The target is a PEP-CTERM protein-sorting domain-containing protein from Methylophilus.

Target sequence: MLNIKKSLAAMAIGSAMLLPMTSFATVTNFGDITNSTSATGLFSTVVIGGLVFDGGDTFNFSLNAADKSNISIDITQLFGINIGNSYFSLKQGATEISQIALDPLILLKTESYTFNSLVNGNYSLSLIPSNILALNFGGKVSITAIPVPEPETNALMFLGLGIIGMIARRKFV

Starting minibinder sequence: DEVEELLSLIDEDPGFVVNALLSFYESGDREFLREFAVKMSPEQERALERFARRQSSAKRRAIEAVLAEIRRLREEAEHQ

Structure prediction before any mutation:
Amino acid sequence: MLNIKKSLAAMAIGSAMLLPMTSFATVTNFGDITNSTSATGLFSTVVIGGLVFDGGDTFNFSLNAADKSNISIDITQLFGINIGNSYFSLKQGATEISQIALDPLILLKTESYTFNSLVNGNYSLSLIPSNILALNFGGKVSITAIPVPEPETNALMFLGLGIIGMIARRKFV
Amino acid sequence: DEVEELLSLIDEDPGFVVNALLSFYESGDREFLREFAVKMSPEQERALERFARRQSSAKRRAIEAVLAEIRRLREEAEHQ
Repeated sequence: MLNIKKSLAAMAIGSAMLLPMTSFATVTNFGDITNSTSATGLFSTVVIGGLVFDGGDTFNFSLNAADKSNISIDITQLFGINIGNSYFSLKQGATEISQIALDPLILLKTESYTFNSLVNGNYSLSLIPSNILALNFGGKVSITAIPVPEPETNALMFLGLGIIGMIARRKFV
Repeated sequence: DEVEELLSLIDEDPGFVVNALLSFYESGDREFLREFAVKMSPEQERALERFARRQSSAKRRAIEAVLAEIRRLREEAEHQ
């Protein structure tokens, strides 16, 4: 089943017509994820006749720890053959602090990207789709705050909460 | 089961579901679409049709083409 979804058949969207660009950026607000909250969202893009119809998903979150936080961004491609040069832009406020290239993704495989020592504040993760070819792909993204260890007596509790918070896969596959 | 997971999203995120279906339709993955067609309830089909009516005419036509193929595949499965 999984290999069939990677069909190499030429991508052909029938007689899709050129239309004015109507791209909606879906915005999802996860809020404060500091306490090992795993937040999961779906992303997708559809290009018909050279027009992006459903591209540019943004996931907002905030960090409000005692000091700094580490996060894991887990990305799983769930469908689509060709991602092109699409990427996620990670911003702190208005400043882009990283780009996550999506061309290394393998269908149905989760890739994890860790960002350490992030200051408190507002963050966004935005899908920037390629605009060159007919690209129809999508997947899920999970953003998890990785607990900063406290004195040894509390370490096992935080590990347990972190592991539970990272089981977003229940929604897909 | 990936089909059941996608079906469960129809009410929460019909846009994602439609985008996935368009991808499988474009790639010619008839096995996935057939399973989707057999398992989809009439209520779920109506939800996708309502979503399609809210879209631009080009996207609406693309969704309607996929839904027509899904209905055709369901009819085939009922005669096997």

All structures and binding effects here were computed, not measured, so read them as predictions.

## Step 1: Glu2→Leu/Leu6→Phe

In the binder's first helix, Glu2 only grazed target Met1, Leu2 and Leu108, and Leu6 had no lasting contact. The replacements appeared to leave predicted affinity higher, and both were kept.

The binder shifted, its Leu2 resting against target Leu108 and its Phe6 against Leu78 and Phe79. Binder Phe24 also reached Phe79, while Glu26 left target Met11. Covering more hydrophobic surface probably helped.

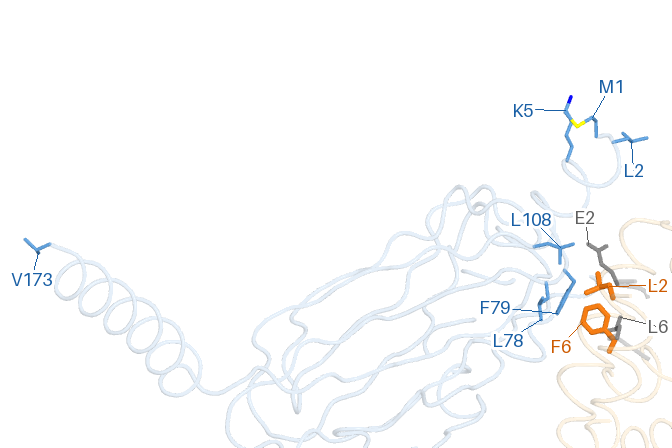
Glu2→Leu/Leu6→Phe near target Leu78, Phe79 and Leu108, with old side chains gray, new ones orange and target residues blue. Throughout, dashed lines are the polar contacts of just the one model drawn; a bond that most other predictions lack is treated as absent in the text.

## Step 2: Asn19→Leu/Ala20→Thr

In the second helix, Asn19 hydrogen-bonded to target Ser44 and touched Val46, while Ala20 met target Phe79. This pair left the modelled hold far looser than in the best design so far.

No reliable pose emerged. Leucine's side chain cannot hydrogen-bond, and branched threonine may have crowded Phe79.

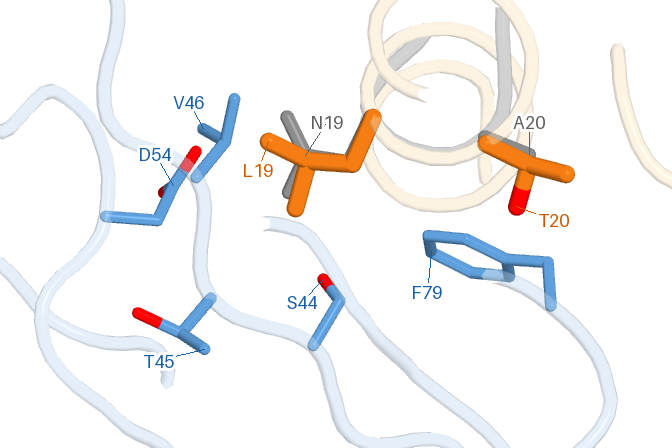
Asn19→Leu/Ala20→Thr laid onto the earlier pose, near target Ser44, Val46 and Phe79.

## Step 3: Leu2→Glu/Asn19→Ala

Binder Leu2 lay against target Leu108, and Asn19 against target Ser44 and Val46. Introducing these replacements gave looser predicted binding.

Glu2 found no stable partner, and Ala19 kept only Val46. As the pose moved, binder Phe6 and Leu9 lost their hydrophobic contacts too, suggesting that one or both replaced residues had helped seat the first helix.

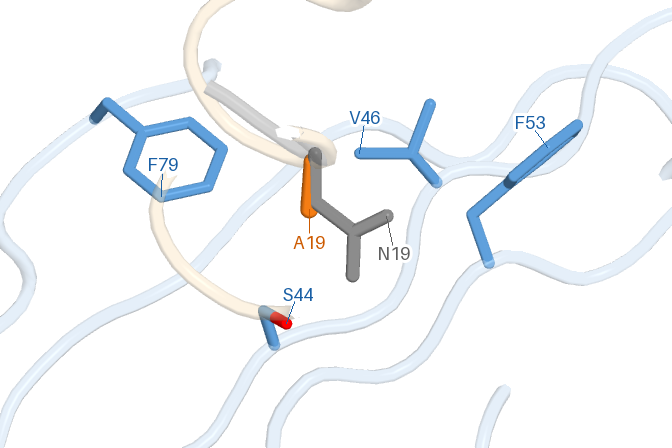
Asn19→Ala near target Ser44 and Val46, with the old binder laid onto the new pose.

## Step 4: Leu9→Tyr/Lys39→Arg/Lys59→Tyr

Leu9 touched target Leu42, Lys39 had no regular partner, and Lys59 formed a salt bridge with target Asp54. The prediction was that this trio strengthened binding, and it was carried forward.

Tyr9 stayed on Leu42, Arg39 remained unengaged, and Tyr59 traded the bridge for contact with target Val46. The rings may have buried more nonpolar surface, though no replacement was tested alone.

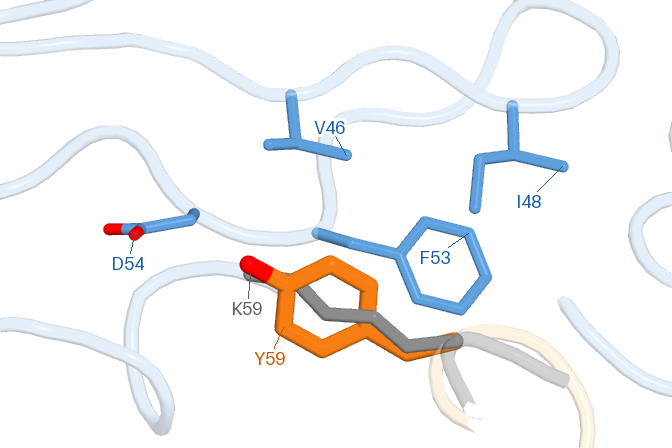
Lys59→Tyr near target Val46, Ile48, Phe53 and Asp54, with the old binder laid onto the new pose.

## Step 5: Glu5→Arg/Asp13→Val/Glu26→Asp

Glu5 leaned on target Leu78 and formed a salt bridge with Lys140. Asp13 touched target Leu42, and Glu26 hydrogen-bonded to target Asn136. Computed affinity seemed to end up much lower.

Val13 retained Leu42, but Arg5 and Asp26 lost their partners. Arginine plausibly repelled Lys140, and aspartate may have been too short to reach Asn136.

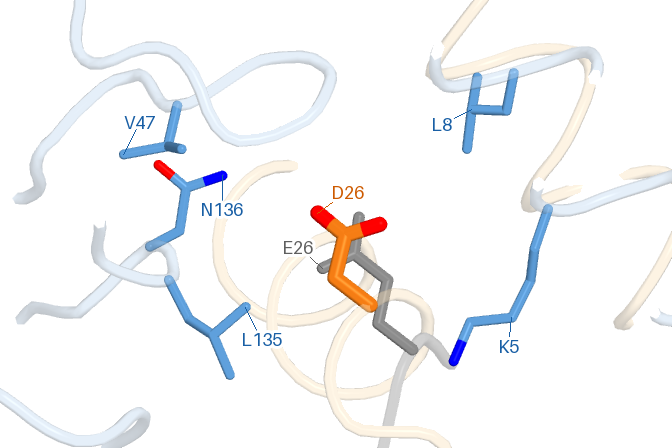
Glu26→Asp near target Val47 and Asn136.

## Step 6: Asn19→Gln/Glu26→Thr

Asn19 now hydrogen-bonded to target Ser44 and Asp54, and Glu26 to target Asn136. Replacing them loosened the predicted grip relative to the best design so far.

Gln19 bonded to Asn136 instead and reached target Phe79, Thr26 disengaged, and binder Phe16 slipped off Ser44. The longer amide may have drawn the helix into a poorer position.

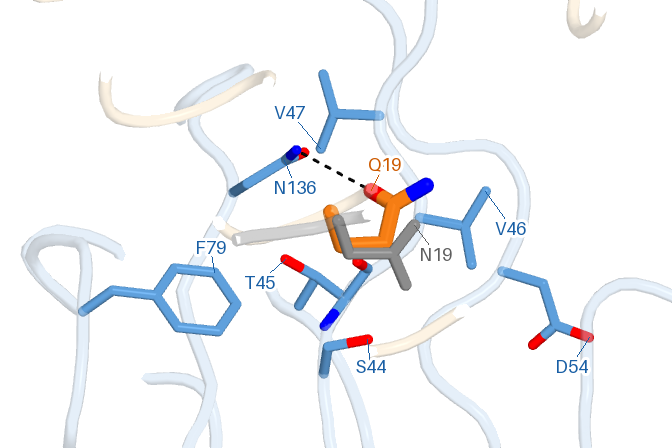
Asn19→Gln among target Ser44, Val46, Asp54, Phe79 and Asn136.

## Step 7: Glu5→Asn/Tyr9→Met

Glu5 engaged target Leu78 and Lys140, while Tyr9 covered target Leu42. With these replacements in place, the model showed far looser binding.

The pose shifted, with Met9 still on Leu42 and Asn5 unpartnered. Losing the salt bridge and a broad ring together was the likely cost.

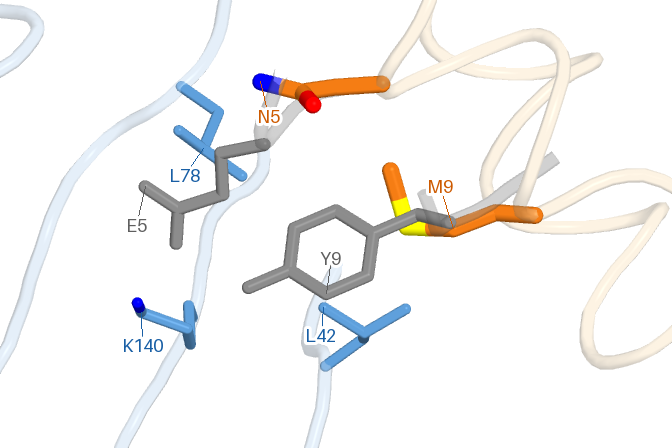
Glu5→Asn/Tyr9→Met beside target Leu42, Leu78 and Lys140.

## Step 8: Phe6→Tyr/Phe24→Trp/Glu26→Leu

Both phenylalanines touched target Phe79, Phe6 also met target Leu78, and Glu26 bonded to target Asn136. The forecast was that the replacements greatly weakened binding.

Tyr6 kept Phe79 and hydrogen-bonded to the Leu78 backbone, Trp24 merely brushed Phe79, and Leu26 turned to target Ile4 and Leu8. The shifted binder gained bonds through Tyr9 and Asn19, but these apparently could not offset a poorer fit around Phe79 or the loss of Glu26's bond.

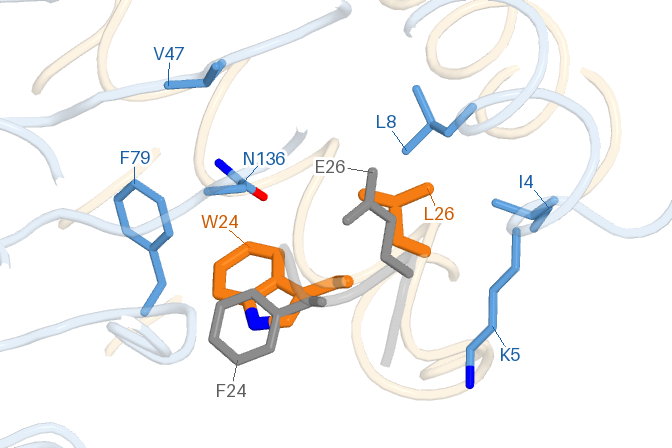
Phe24→Trp/Glu26→Leu near target Ile4, Leu8, Phe79 and Asn136.

## Step 9: Glu5→Asp/Leu22→Gln/Ala62→Ser

Glu5 held target Leu78 and Lys140, Leu22 skimmed target Val46 and Asn136, and Ala62 grazed target Ile48. Predicted affinity seemed to stay about where it was, and the replacements were not kept.

Asp5 and Ser62 made no lasting contact, while Gln22 and the backbone of binder Asn19 hydrogen-bonded to Asn136. Gains and losses may have cancelled.

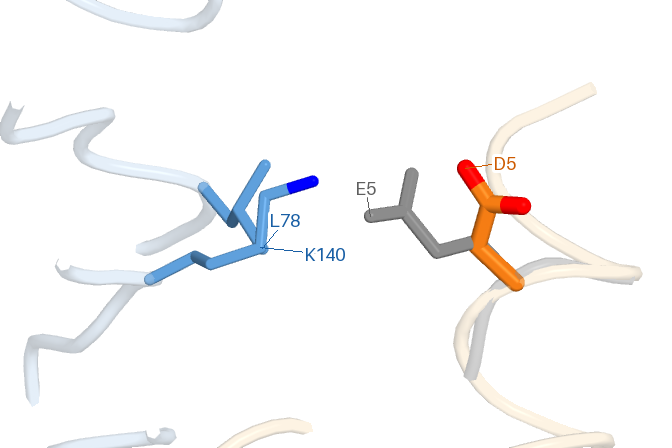
Glu5→Asp beside target Leu78 and Lys140.

## Step 10: Phe16→Trp/Ala20→Val

Phe16 nestled among target Leu42, Phe43, Ser44, Leu78, Phe79, Gly138 and Gly139, and Ala20 also touched Phe79. The pair left the computed hold looser than in the best design so far.

Trp16 hydrogen-bonded to the backbones of Phe43 and Gly139 but lost Ser44 and Gly138. Val20 kept Phe79, while binder Phe6 lost it. Added bulk at either site may have displaced the binder.

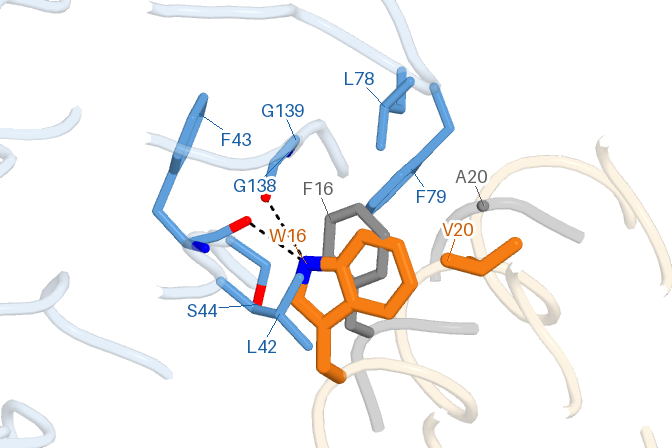
Phe16→Trp/Ala20→Val among target Leu42, Phe43, Phe79 and Gly139.

## Step 11: Asn19→Ser/Ala20→Ile

Asn19 bonded to target Ser44 and Asp54, and Ala20 sat against target Phe79. Introducing the pair produced much looser predicted binding.

The binder could not be placed with confidence. Serine may have fallen short of asparagine's partners, and isoleucine may have been too large beside Phe79.

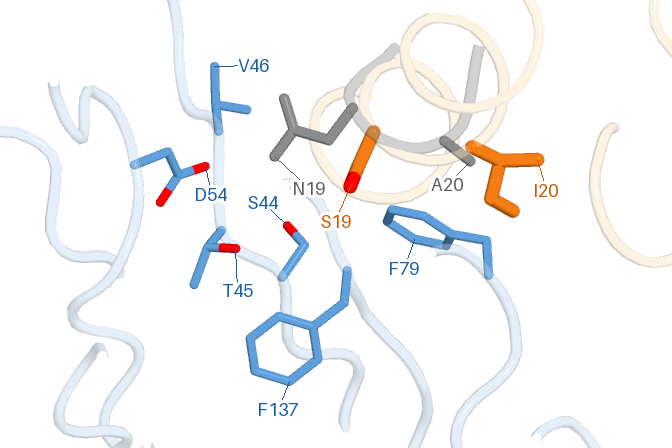
Asn19→Ser/Ala20→Ile laid onto the earlier pose, near target Ser44, Asp54 and Phe79.

## Step 12: Glu5→Leu/Arg72→Asn

Glu5 contacted target Leu78 and Lys140, whereas Arg72 had no consistent contact. These replacements were predicted to weaken binding.

Leu5 preserved the Leu78 contact, Asn72 stayed unengaged, and binder Asn19 gained target Phe79. The missing salt bridge was the likeliest cause.

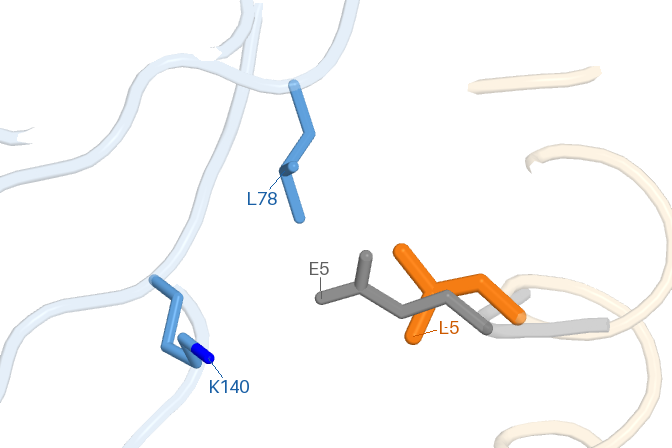
Glu5→Leu beside target Leu78 and Lys140.

## Step 13: Phe16→Trp/Arg61→Val

Phe16 filled the site around target Leu42, Phe79 and Gly139, while Arg61 had no stable partner. Modelled affinity appeared roughly unchanged, so the step 4 design stayed.

Trp16 again bonded to the target backbone, Val61 remained unengaged, and binder Phe6 lost target Leu78. Tryptophan thus looked tolerable, which cast suspicion on Val20 in step 10.

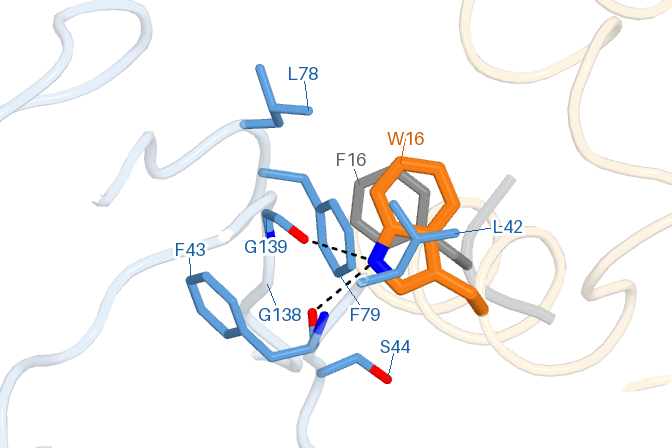
Phe16→Trp among target Leu42, Phe43, Leu78, Phe79 and Gly139.

## Step 14: Ser23→Asn/Glu26→Gln

Ser23 touched target Phe79, and Glu26 bonded to target Asn136. The replacements left the predicted hold tighter than in the best design so far, and both were kept.

In an adjusted pose, Asn23 touched both Phe79 and Asn136. Gln26 retained the Asn136 bond and added one to the backbone of target Val47. Amides both donate and accept hydrogen bonds, which probably suited this polar spot.

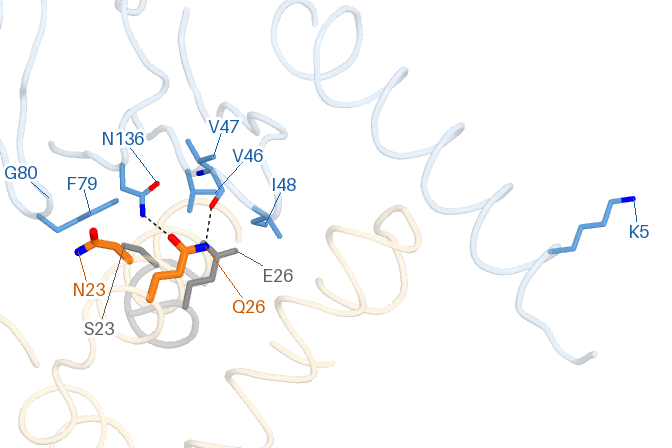
Ser23→Asn/Glu26→Gln near target Val47, Phe79 and Asn136.

## Step 15: Phe6→Met/Phe16→Tyr

Both rings lay on target Leu78 and Phe79, with Phe16 extending to the strands around target Phe43 and Gly139. Once they were replaced, the model showed far looser binding.

No dependable pose was found. Tyrosine's hydroxyl may have been buried without a partner, and flexible methionine may have covered the hydrophobic patch less well.

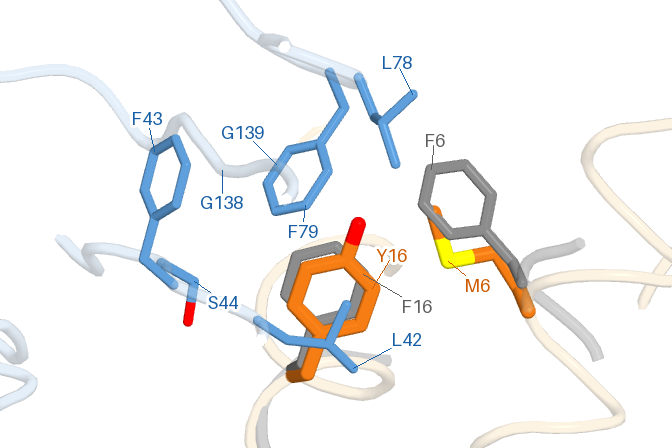
Phe6→Met/Phe16→Tyr near target Leu42, Leu78, Phe79 and Gly139.

## Step 16: Ser56→Arg/Ser57→Gly

Ser56, in a binder loop, brushed target Phe53, and Ser57 began the fifth helix without a lasting contact. The computed verdict was that the pair weakened binding.

Neither new residue engaged the target, although a shift brought binder Ala58 onto Phe53 and Tyr59 onto target Val46. The contacts did not explain this result.

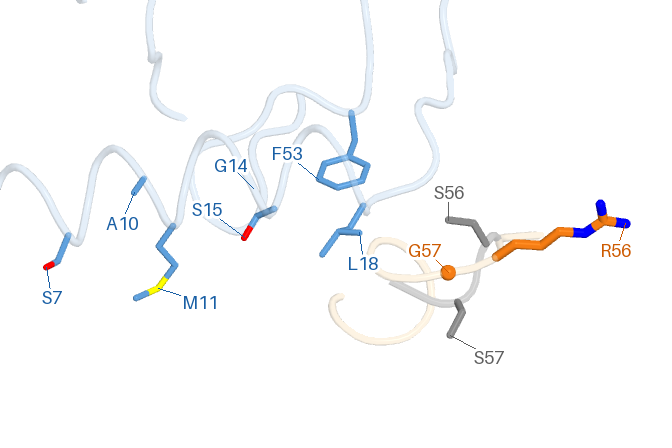
Ser56→Arg/Ser57→Gly near target Met11 and Phe53.

## Step 17: Tyr9→Phe/Ala20→Gln

Tyr9 rested on target Leu42, and Ala20 on target Phe79. The replacements seemed to leave predicted affinity far lower.

The pose became uncertain. Crowding at position 20 would fit the earlier steps, though the lost tyrosine hydroxyl could also have mattered.

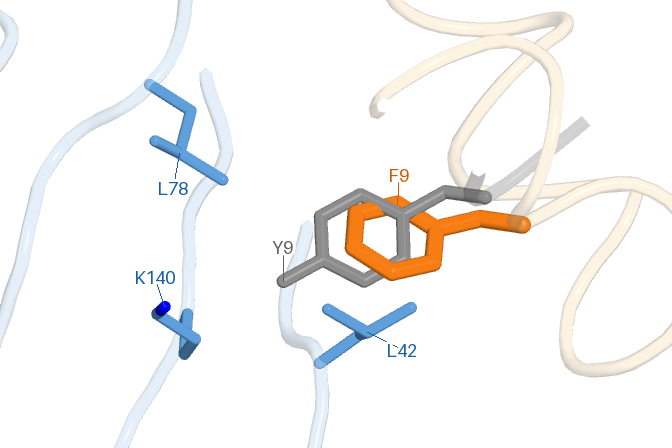
Tyr9→Phe near target Leu42, Leu78 and Lys140.

## What the predictions favored

The best design overall came from step 14 and was predicted to bind far better than the start. It carried Glu2→Leu/Leu6→Phe/Leu9→Tyr/Ser23→Asn/Glu26→Gln/Lys39→Arg/Lys59→Tyr.

Final sequence: DLVEEFLSYIDEDPGFVVNALLNFYQSGDREFLREFAVRMSPEQERALERFARRQSSAYRRAIEAVLAEIRRLREEAEHQ

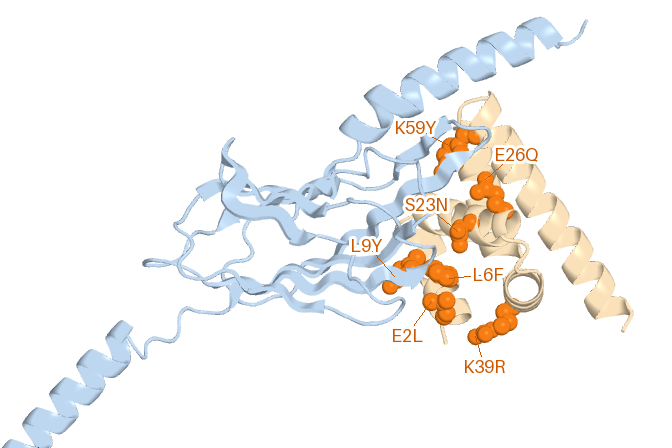
The final complex, with the target pale blue, the binder pale orange and side chains that differ from the start as orange spheres.

The predictions favored a binder with aromatic rings over the target's hydrophobic strands: Phe16 at the center, Phe6 and Phe24 on target Phe79, and Tyr9 on target Leu42. Further out, binder Leu2 covered target Leu108, and Tyr59 ended up on target Ile48 and Phe53.

They also favored polar side chains of suitable reach: Glu5 for target Lys140, Asn19 for target Ser44, and amides at binder positions 23 and 26 for target Asn136 and the Val47 backbone.

The changes to avoid appeared to be replacing Asn19, enlarging Ala20, and giving up the bonds at positions 5 or 26 without compensation. Designs that replaced Phe6 or Phe24 also fared poorly, while tryptophan at 16 seemed at best neutral. Because every step combined replacements, each of these preferences remains an inference.